# Fitting a nanobody to a DUF5675 domain-containing protein

A site that mixes hydrocarbon, charged side chains and exposed backbone poses a problem of balance. A binder gains by covering nonpolar surface, but must repay each polar group it strips of water. The target here, a DUF5675 domain-containing protein from Planctomycetota, offers such a site, built mostly of helix and loops. All structures, and every gain, loss or tie, are computed estimates rather than measurements.

Target sequence: MAAVTKNYRVDGRDDYTLTYQKKWNGTYEIHCSRHPHNPQSRSMNDCHLGSDGKVCVASGKEPRSLDKAKAIGMAFAEGYSHYVRTGIFPNGAKRVNV

Starting nanobody: QVQLQESGGGLVQAGDSLRLSCTTSGSTFILFAMGWFRQAPGEEREFGASIDVFGSENYADSVKGRFTISRDNAKNTVYLQMNSLKAEDTAVYYCAALDLARRTRGGEYNYWGQGTQVTVSS

Co-folded model of the target and the binder:
Amino acid sequence: MAAVTKNYRVDGRDDYTLTYQKKWNGTYEIHCSRHPHNPQSRSMNDCHLGSDGKVCVASGKEPRSLDKAKAIGMAFAEGYSHYVRTGIFPNGAKRVNV
Amino acid sequence: QVQLQESGGGLVQAGDSLRLSCTTSGSTFILFAMGWFRQAPGEEREFGASIDVFGSENYADSVKGRFTISRDNAKNTVYLQMNSLKAEDTAVYYCAALDLARRTRGGEYNYWGQGTQVTVSS
């Protein structure tokens, strides 16, 4: 079964190459082979990208359709571009009393 | 434009459970990060719980172990299950959404609901 690869540009400047691969169990993995340089923490909990280029999704929450996998990949790209410049992955969870 | 509608608030006794719902409007397929905040009279709005686009949940220490956030993407709905309620949980509860494609400078939530009142009598 062929993987689907999409190129995406965030903010007119940050290029992403995302590959969506359906696994035998019906879930999709999301692999990012092109992204901007990250001068921040490379911890998966902070940047959502593994050292192998896999976009990190919580256990049991893996997408089961291509459309959902694409939505997660695009959201990753948007958040990662913000993260590499600010040190904040935008999810609101780290803000107290905002 | 995205609109958020909370429901499920009410008056309950300490020790009771309550489940809040928040339904998003708008036809985008982009998944939002979702959060619940609360505000007691005379206090600043405070974080309660969140669930991001990757499925990761985060909780304020004051509610950890008692509150559970979940989402049903088929219904465009996020839930807050509140167990073992205490008087100090009395507040207006707000649903919030972050569309990462339209993120702000600070990474703050873009969209907010009108709030639903939760009152816990002792």
């Amino acid at each position: 079964m062929a993987a689907v690869t999409k190129n995406y540009r965030v903010d007119g400047r940050d290029d992403y190459t995302l590959t969506y691969q359906k696994k035998w169990n019906g879930t999709y993995e999301i692999h990012c082979s092109r992204h901007p340089h990250n001068p921040q923490s490379r911890s998966m909990n902070d940047c959502h990208l593994g050292s192998d280029g896999k976009v990190c999704v919580a256990s049991g929450k893996e997408p089961r359709s291509l459309d959902k996998a694409k939505a997660i990949g695009m959201a990753f790209a948007e958040g990662y571009s913000h993260y590499v410049r600010t040190g904040i992955f935008p999810n609101g969870a780290k803000r107290v009393n905002v | 434009q995205v609109q958020l509608q909370e429901s499920g608030g009410g008056l309950v006794q300490a020790g009771d459970s309550l489940r809040l719902s928040c339904t998003t409007s708008g036809s985008t397929f982009i998944l939002f990060a979702m959060g619940w905040f609360r505000q007691a009279p005379g206090e600043e709005r405070e974080f309660g719980a969140s669930i991001d686009v990757f499925g990761s949940e985060n909780y304020a220490d004051s509610v950890k172990g008692r509150f559970t956030i979940s989402r049903d993407n088929a219904k465009n709905t996020v839930y807050l299950q509140m167990n073992s309620l205490k008087a100090e949980d009395t507040a207006v509860y707000y649903c919030a959404a972050l569309d990462l494609a339209r993120r702000t400078r600070g990474g703050e939530y873009n969209y907010w609901g009108q709030g639903t009142q939760v009152t816990v009598s002792s």

Numbering runs sequentially along each chain and follows no antibody scheme. In the starting model, the binder's CDR1 lies against the target's helix, CDR2 reaches between helix and loops, and Arg103 of CDR3 forms salt bridges with target Asp11 and Glu78. Each step swaps binder residues in the working design, the best so far, and is judged against it.

1. L98M replaces a CDR3 leucine that rests on target Pro90. The predicted verdict is a loss, and leucine stays. The variant has no reliable pose, but flexible methionine may fit the proline ring less snugly than branched leucine.

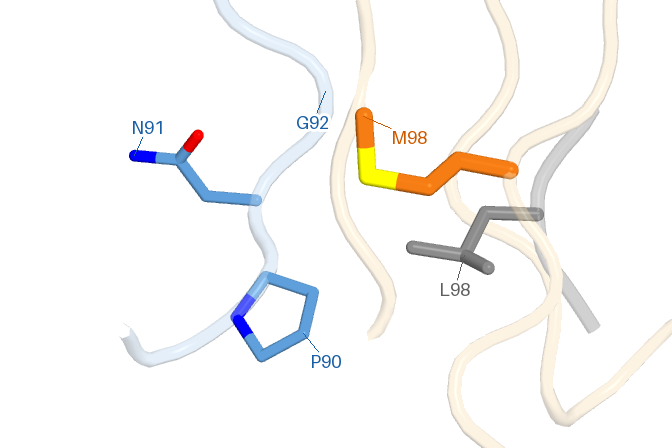
L98M beside target Pro90, Asn91 and Gly92, with the old side chain gray, the new one orange and target residues blue. In every panel, a dashed line is a polar contact in that particular model; the text follows the consensus of the predictions, so the two can differ.

2. V53R changes a CDR2 valine lying on target Ala75, while G106P and G107N replace CDR3 glycines, the first without a steady partner and the second grazing target Pro90. The set appears to impair predicted binding severely and is dropped. No dependable pose emerges. Arginine may crowd the helix, or the loop may need its glycines' flexibility.

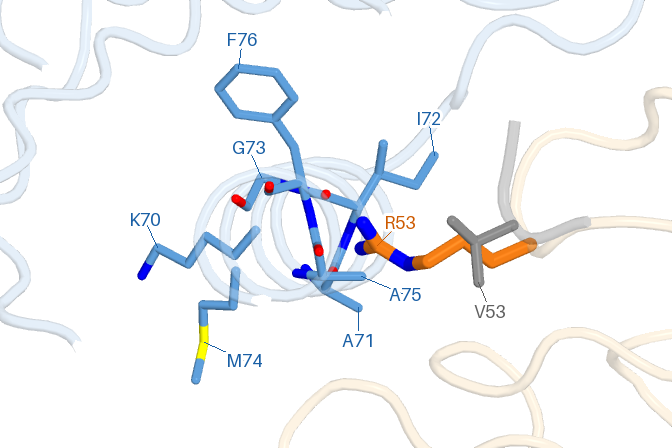
V53R, laid onto the earlier design's pose, beside target Ala71, Ile72 and Ala75.

3. E57D shortens a CDR2 acid that has no lasting contact with the target. The variant is predicted to perform about on par with the working design, which is kept. Aspartate finds no steady partner either, which probably explains the indifference.

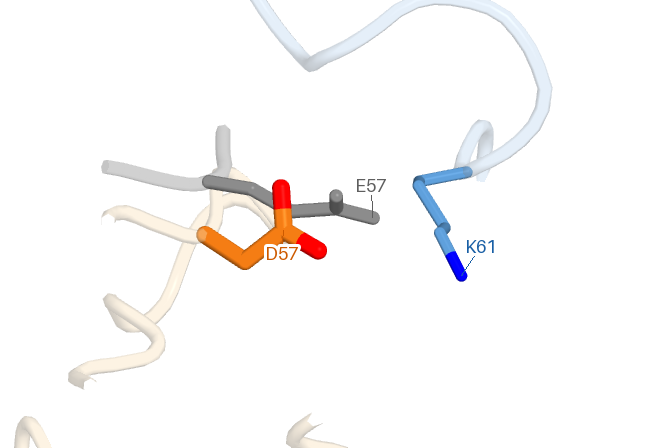
E57D near target Lys61.

4. L31H puts histidine in place of a CDR1 leucine that covers target Ala71 and Ile72. The computed verdict is a loss, so leucine remains. The new pose is uncertain, but a polar ring plausibly suits this hydrocarbon patch less well.

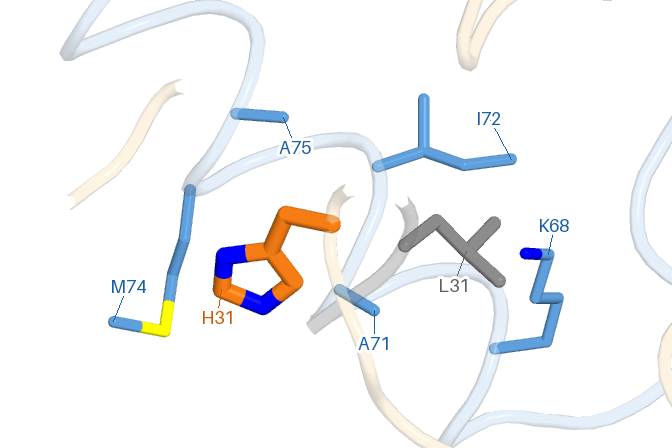
L31H beside target Lys68, Ala71 and Ile72.

5. A33K, G55P and R103K alter CDR1, CDR2 and CDR3 respectively. Ala33 touches target Asn91, Gly55 skims target Ala58 and Lys61, and Arg103 pairs with target Asp11 and Glu78. The swaps appear to weaken predicted binding greatly and are discarded. With no trustworthy pose, the cause could be bulk at 33, backbone strain at 55 or lysine's inability to copy arginine's hydrogen bonds.

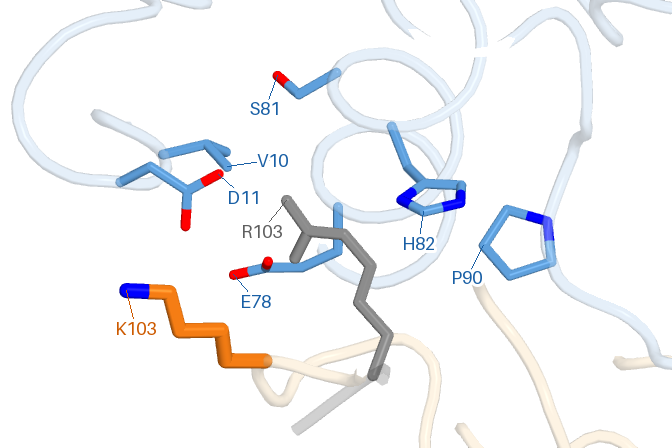
R103K, laid onto the earlier design's pose, near target Asp11, Glu78 and His82.

6. F54Q replaces a CDR2 ring enclosed by target His48, Val55, Val57, Ile72, Phe76 and Phe89, at a position hydrogen-bonded backbone to backbone with target Ala58. The variant is predicted to perform far worse than the working design and is rejected. It cannot be placed with confidence. An amide is probably a poor filling for this largely nonpolar pocket.

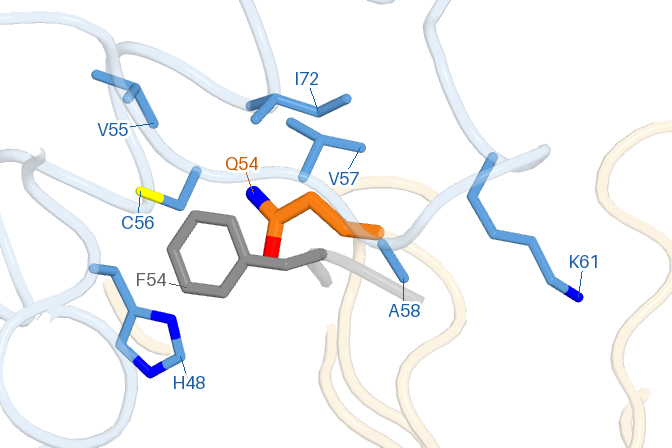
F54Q, laid onto the earlier design's pose, among target His48, Val55, Val57 and Ile72.

7. S56Y in CDR2, with A101F and G107L in CDR3, enlarges residues that only brush target Ala58, Glu78 and Pro90 respectively. The predicted verdict is a gain, and all three enter the working design. Tyr56 lies against target His48, Val57 and Ala58 and hydrogen-bonds to the Val57 backbone. Phe101 covers target Met74 and Glu78, and Leu107 meets target His82 and Pro90. Meanwhile, binder Leu98 loses its packing with Pro90, and Arg103 its packing and backbone hydrogen bond with Glu78. The newly buried surface likely outweighs these costs, though no single swap can be credited.

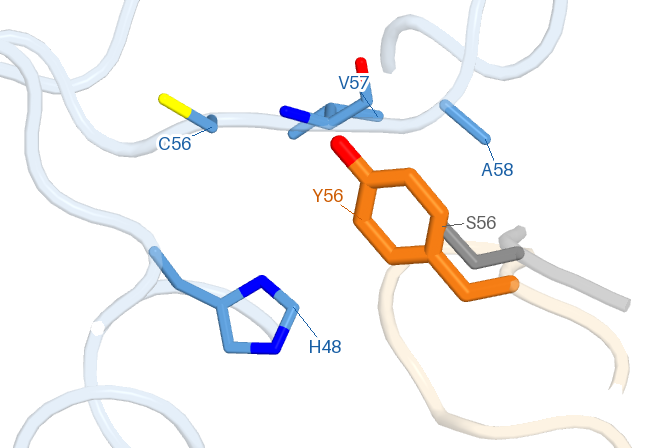
S56Y beside target His48, Val57 and Ala58.

8. Y56D, L98R and L107D put charges where Tyr56 lies along target His48, Val57 and Ala58, Leu98 grazes target Gly92, and Leu107 covers target His82 and Pro90. Together they appear to impair modelled binding sharply, and none is kept. No reliable pose results. Burying charges in place of uncharged packing groups is a likely penalty.

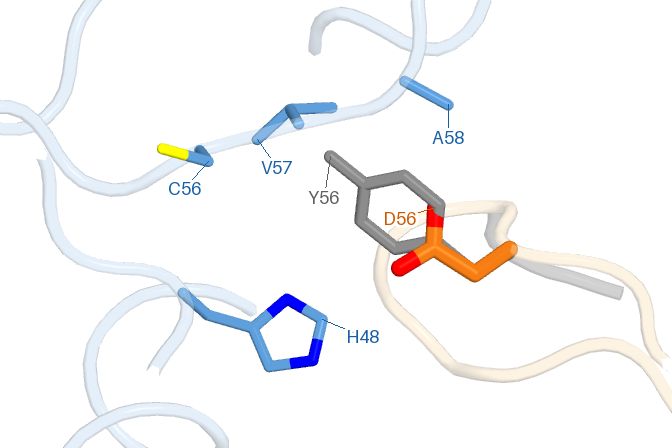
Y56D near target His48, Cys56, Val57 and Ala58.

9. L31I, Y56N and Y109T come together. Leu31 touches target Ala71, Tyr56 holds the loop around target Val57, and Tyr109 of CDR3 rests on target Gly92 and hydrogen-bonds to its backbone. The variant is expected to perform far worse than the working design and is set aside. Its pose is unresolved. Losing both tyrosines may matter, but their effects cannot be separated from that of isoleucine.

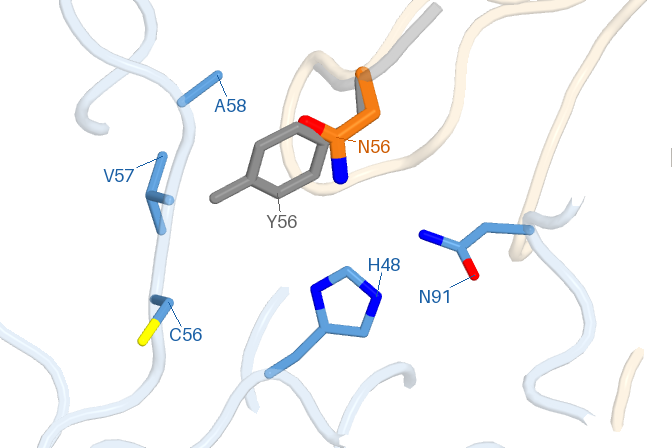
Y56N near target His48, Val57, Ala58 and Asn91.

10. Y109L alone replaces the tyrosine bonded to the backbone of target Gly92. The computed verdict is a loss, and tyrosine stays. Leucine touches target Ala93 and Val96 instead, and binder Tyr56 loses its hydrogen bond to target Val57. The new nonpolar contacts seemingly fail to repay the polar ones.

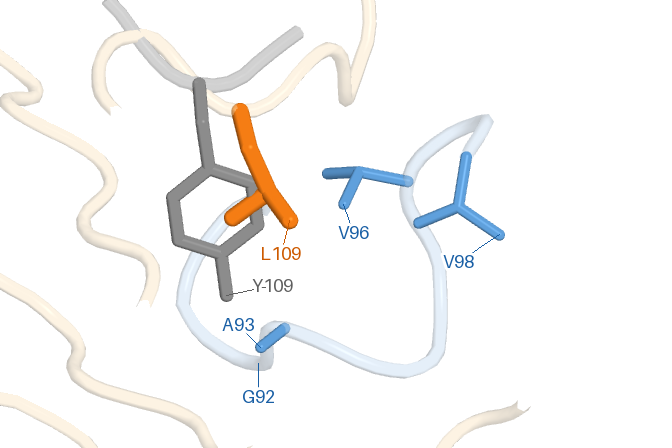
Y109L beside target Gly92, Ala93 and Val96.

11. Y56D, now by itself, removes the ring lying on target His48, Val57 and Ala58. It appears to impair predicted binding and is not retained. Aspartate only skims His48 and Ala58, probably too short to cover this patch and costly to strip of water.

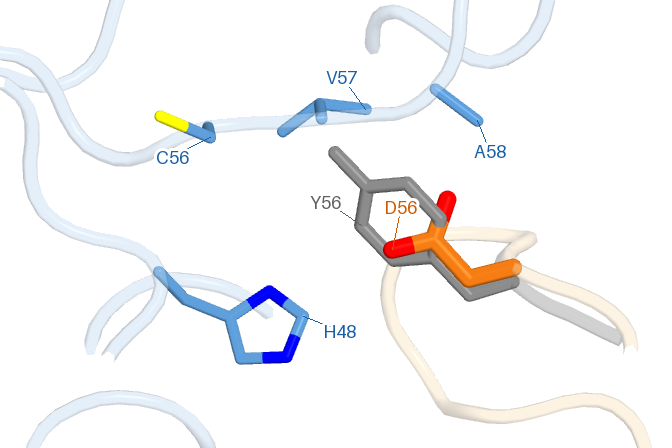
Y56D beside target His48, Val57 and Ala58.

12. G55F adds a ring to CDR2 where glycine lightly touches target Ala58 and Lys61. The variant is predicted to outperform the working design and replaces it. Phe55 leans on Lys61, whose hydrocarbon stem can suit an aromatic face. Binder Ala33 regains contact with target Asn91, and Arg103 recovers its packing and backbone hydrogen bond with target Glu78, so some benefit may be indirect.

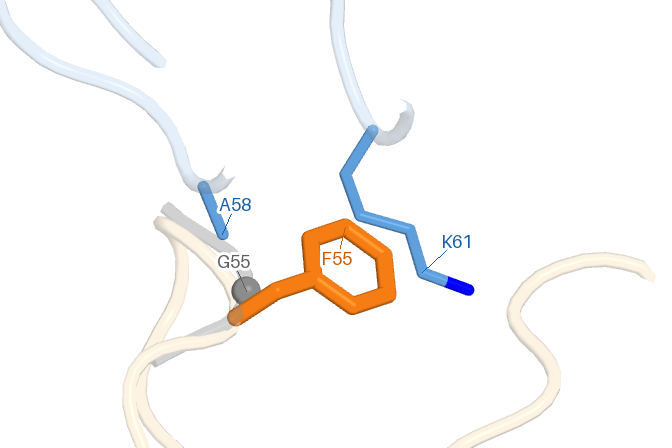
G55F beside target Ala58 and Lys61.

13. Y109F removes just the hydroxyl from the tyrosine that touches and hydrogen-bonds to target Gly92. The predicted verdict is a large loss, and the swap is dropped. The ring still meets Gly92, but the bond is gone. Binder Ser50 also loses a hydrogen bond to the target Ala93 backbone, and Arg103 its packing with target Glu78, while Phe47 and Leu107 gain contacts with target Val96 and Arg95 respectively. As in step 10, the hydroxyl seems important.

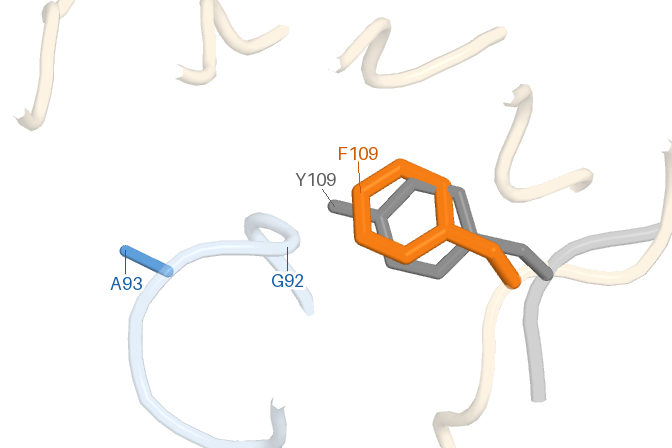
Y109F beside target Gly92 and Ala93.

14. F54Y adds a hydroxyl to the ring in the target's nonpolar pocket. It appears to damage predicted binding heavily, so phenylalanine remains. Tyrosine keeps the backbone bond with target Ala58 and adds a hydrogen bond to the backbone of target Phe76, but loses its packing with target Val55 and Val57. The new bond probably cannot pay for the disturbed fit.

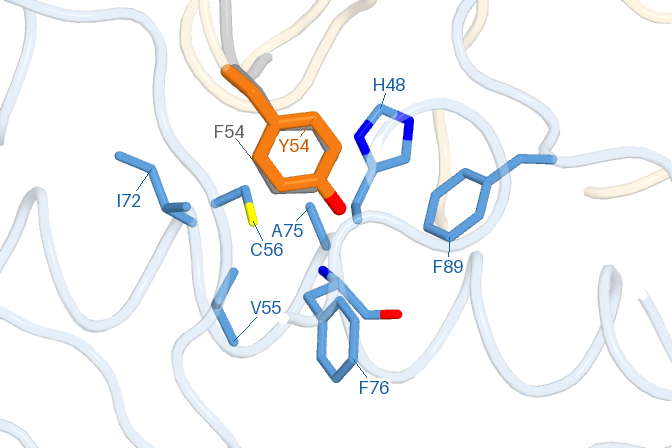
F54Y among target His48, Val55, Ile72, Phe76 and Phe89.

15. L100W, F101N and Y109Q change CDR3, where Leu100 touches target Ala75, Phe101 covers target Met74 and Glu78, and Tyr109 bonds to target Gly92. The variant is computed to perform far worse than the working design and is discarded. No secure pose is found. Crowding at 100 and the loss of either ring are all possible causes.

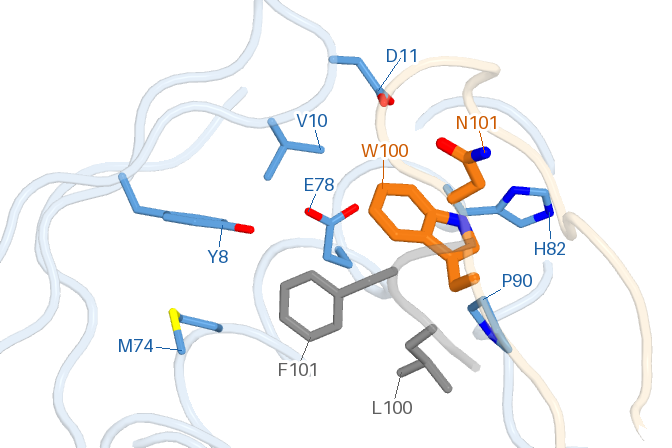
L100W and F101N, laid onto the earlier design's pose, near target Met74, Glu78, His82 and Pro90.

16. F54I puts a branched aliphatic side chain in place of the ring lodged among target Val55, Val57, Phe76 and their neighbors. The predicted verdict is a large loss, and the ring stays. The pose is uncertain, but taken with glutamine and tyrosine, isoleucine suggests that the pocket selects for shape as well as nonpolar character.

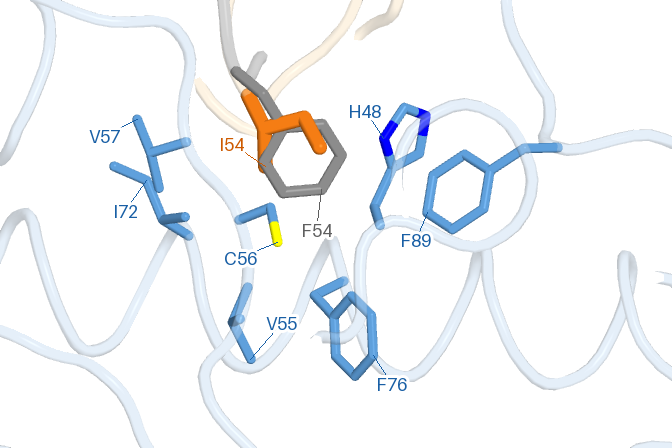
F54I among target Val55, Val57, Ile72, Phe76 and Phe89.

17. R105V replaces a CDR3 arginine that by now only grazes target His82. It appears to improve predicted binding and joins the working design. Valine touches His82 just as lightly, so the contacts do not explain the gain.

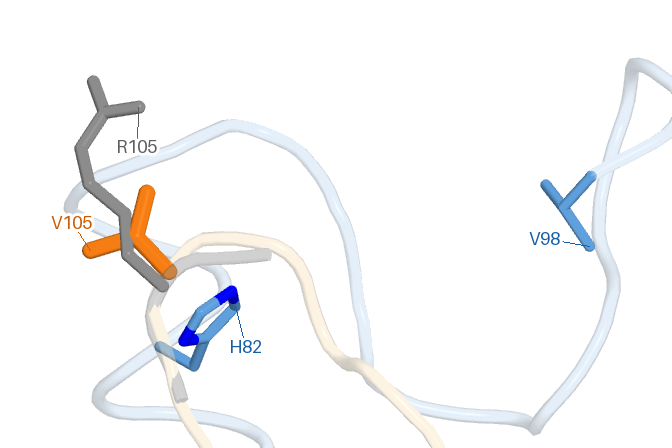
R105V near target His82 and Val98.

18. Y56N alone replaces the tyrosine now spread over target His48, Cys56, Val57 and Ala58. The variant is predicted to perform worse than the working design and is not kept. Like aspartate, asparagine merely brushes His48 and Ala58. Because it is neutral, the shared problem is probably lost reach more than charge.

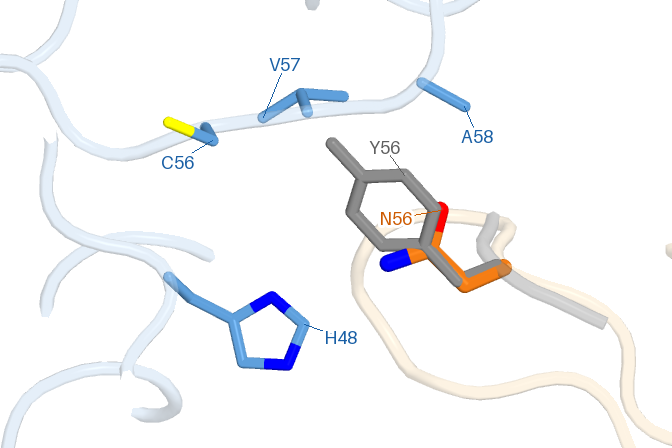
Y56N beside target His48, Cys56, Val57 and Ala58.

The best design is that of step 17, carrying G55F, S56Y, A101F, R105V and G107L. It is predicted to bind far better than the starting nanobody, and its interface is modelled with confidence.

Final nanobody: QVQLQESGGGLVQAGDSLRLSCTTSGSTFILFAMGWFRQAPGEEREFGASIDVFFYENYADSVKGRFTISRDNAKNTVYLQMNSLKAEDTAVYYCAALDLFRRTVGLEYNYWGQGTQVTVSS

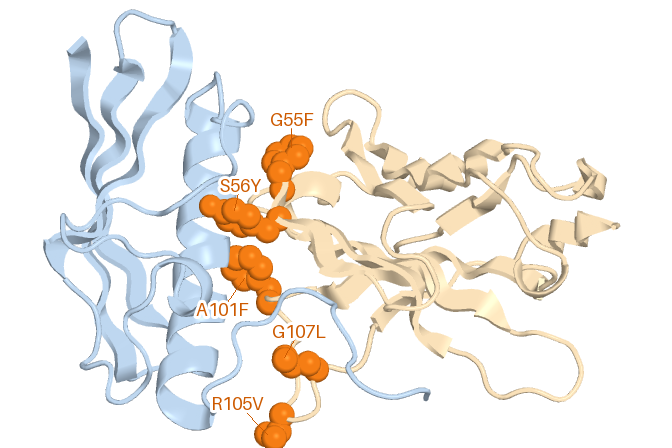
The whole final complex, with the target pale blue, the binder pale orange and side chains that differ from the start as orange spheres.

For this target, the predictions favor phenylalanine at binder position 54 to fill the nonpolar pocket, followed by aromatic rings at 55, against target Lys61, and at 56, over target His48 and the Val57 loop. In CDR3 they favor tyrosine at 109, hydrogen-bonded to the target Gly92 backbone, and, for unclear reasons, valine over arginine at 105. Phe101 and Leu107 extend the nonpolar contact, although neither was tested alone. Arg103 keeps its salt bridges with target Asp11 and Glu78, but was likewise changed only in company.

The swaps to avoid are those that alter the shape or polarity of binder Phe54, shorten Tyr56 to a small polar residue or remove the hydroxyl of Tyr109. Leucine is also preferred to histidine at 31 and to methionine at 98. Even a single hydroxyl counts: adding one at 54 and removing one at 109 both bring large predicted losses.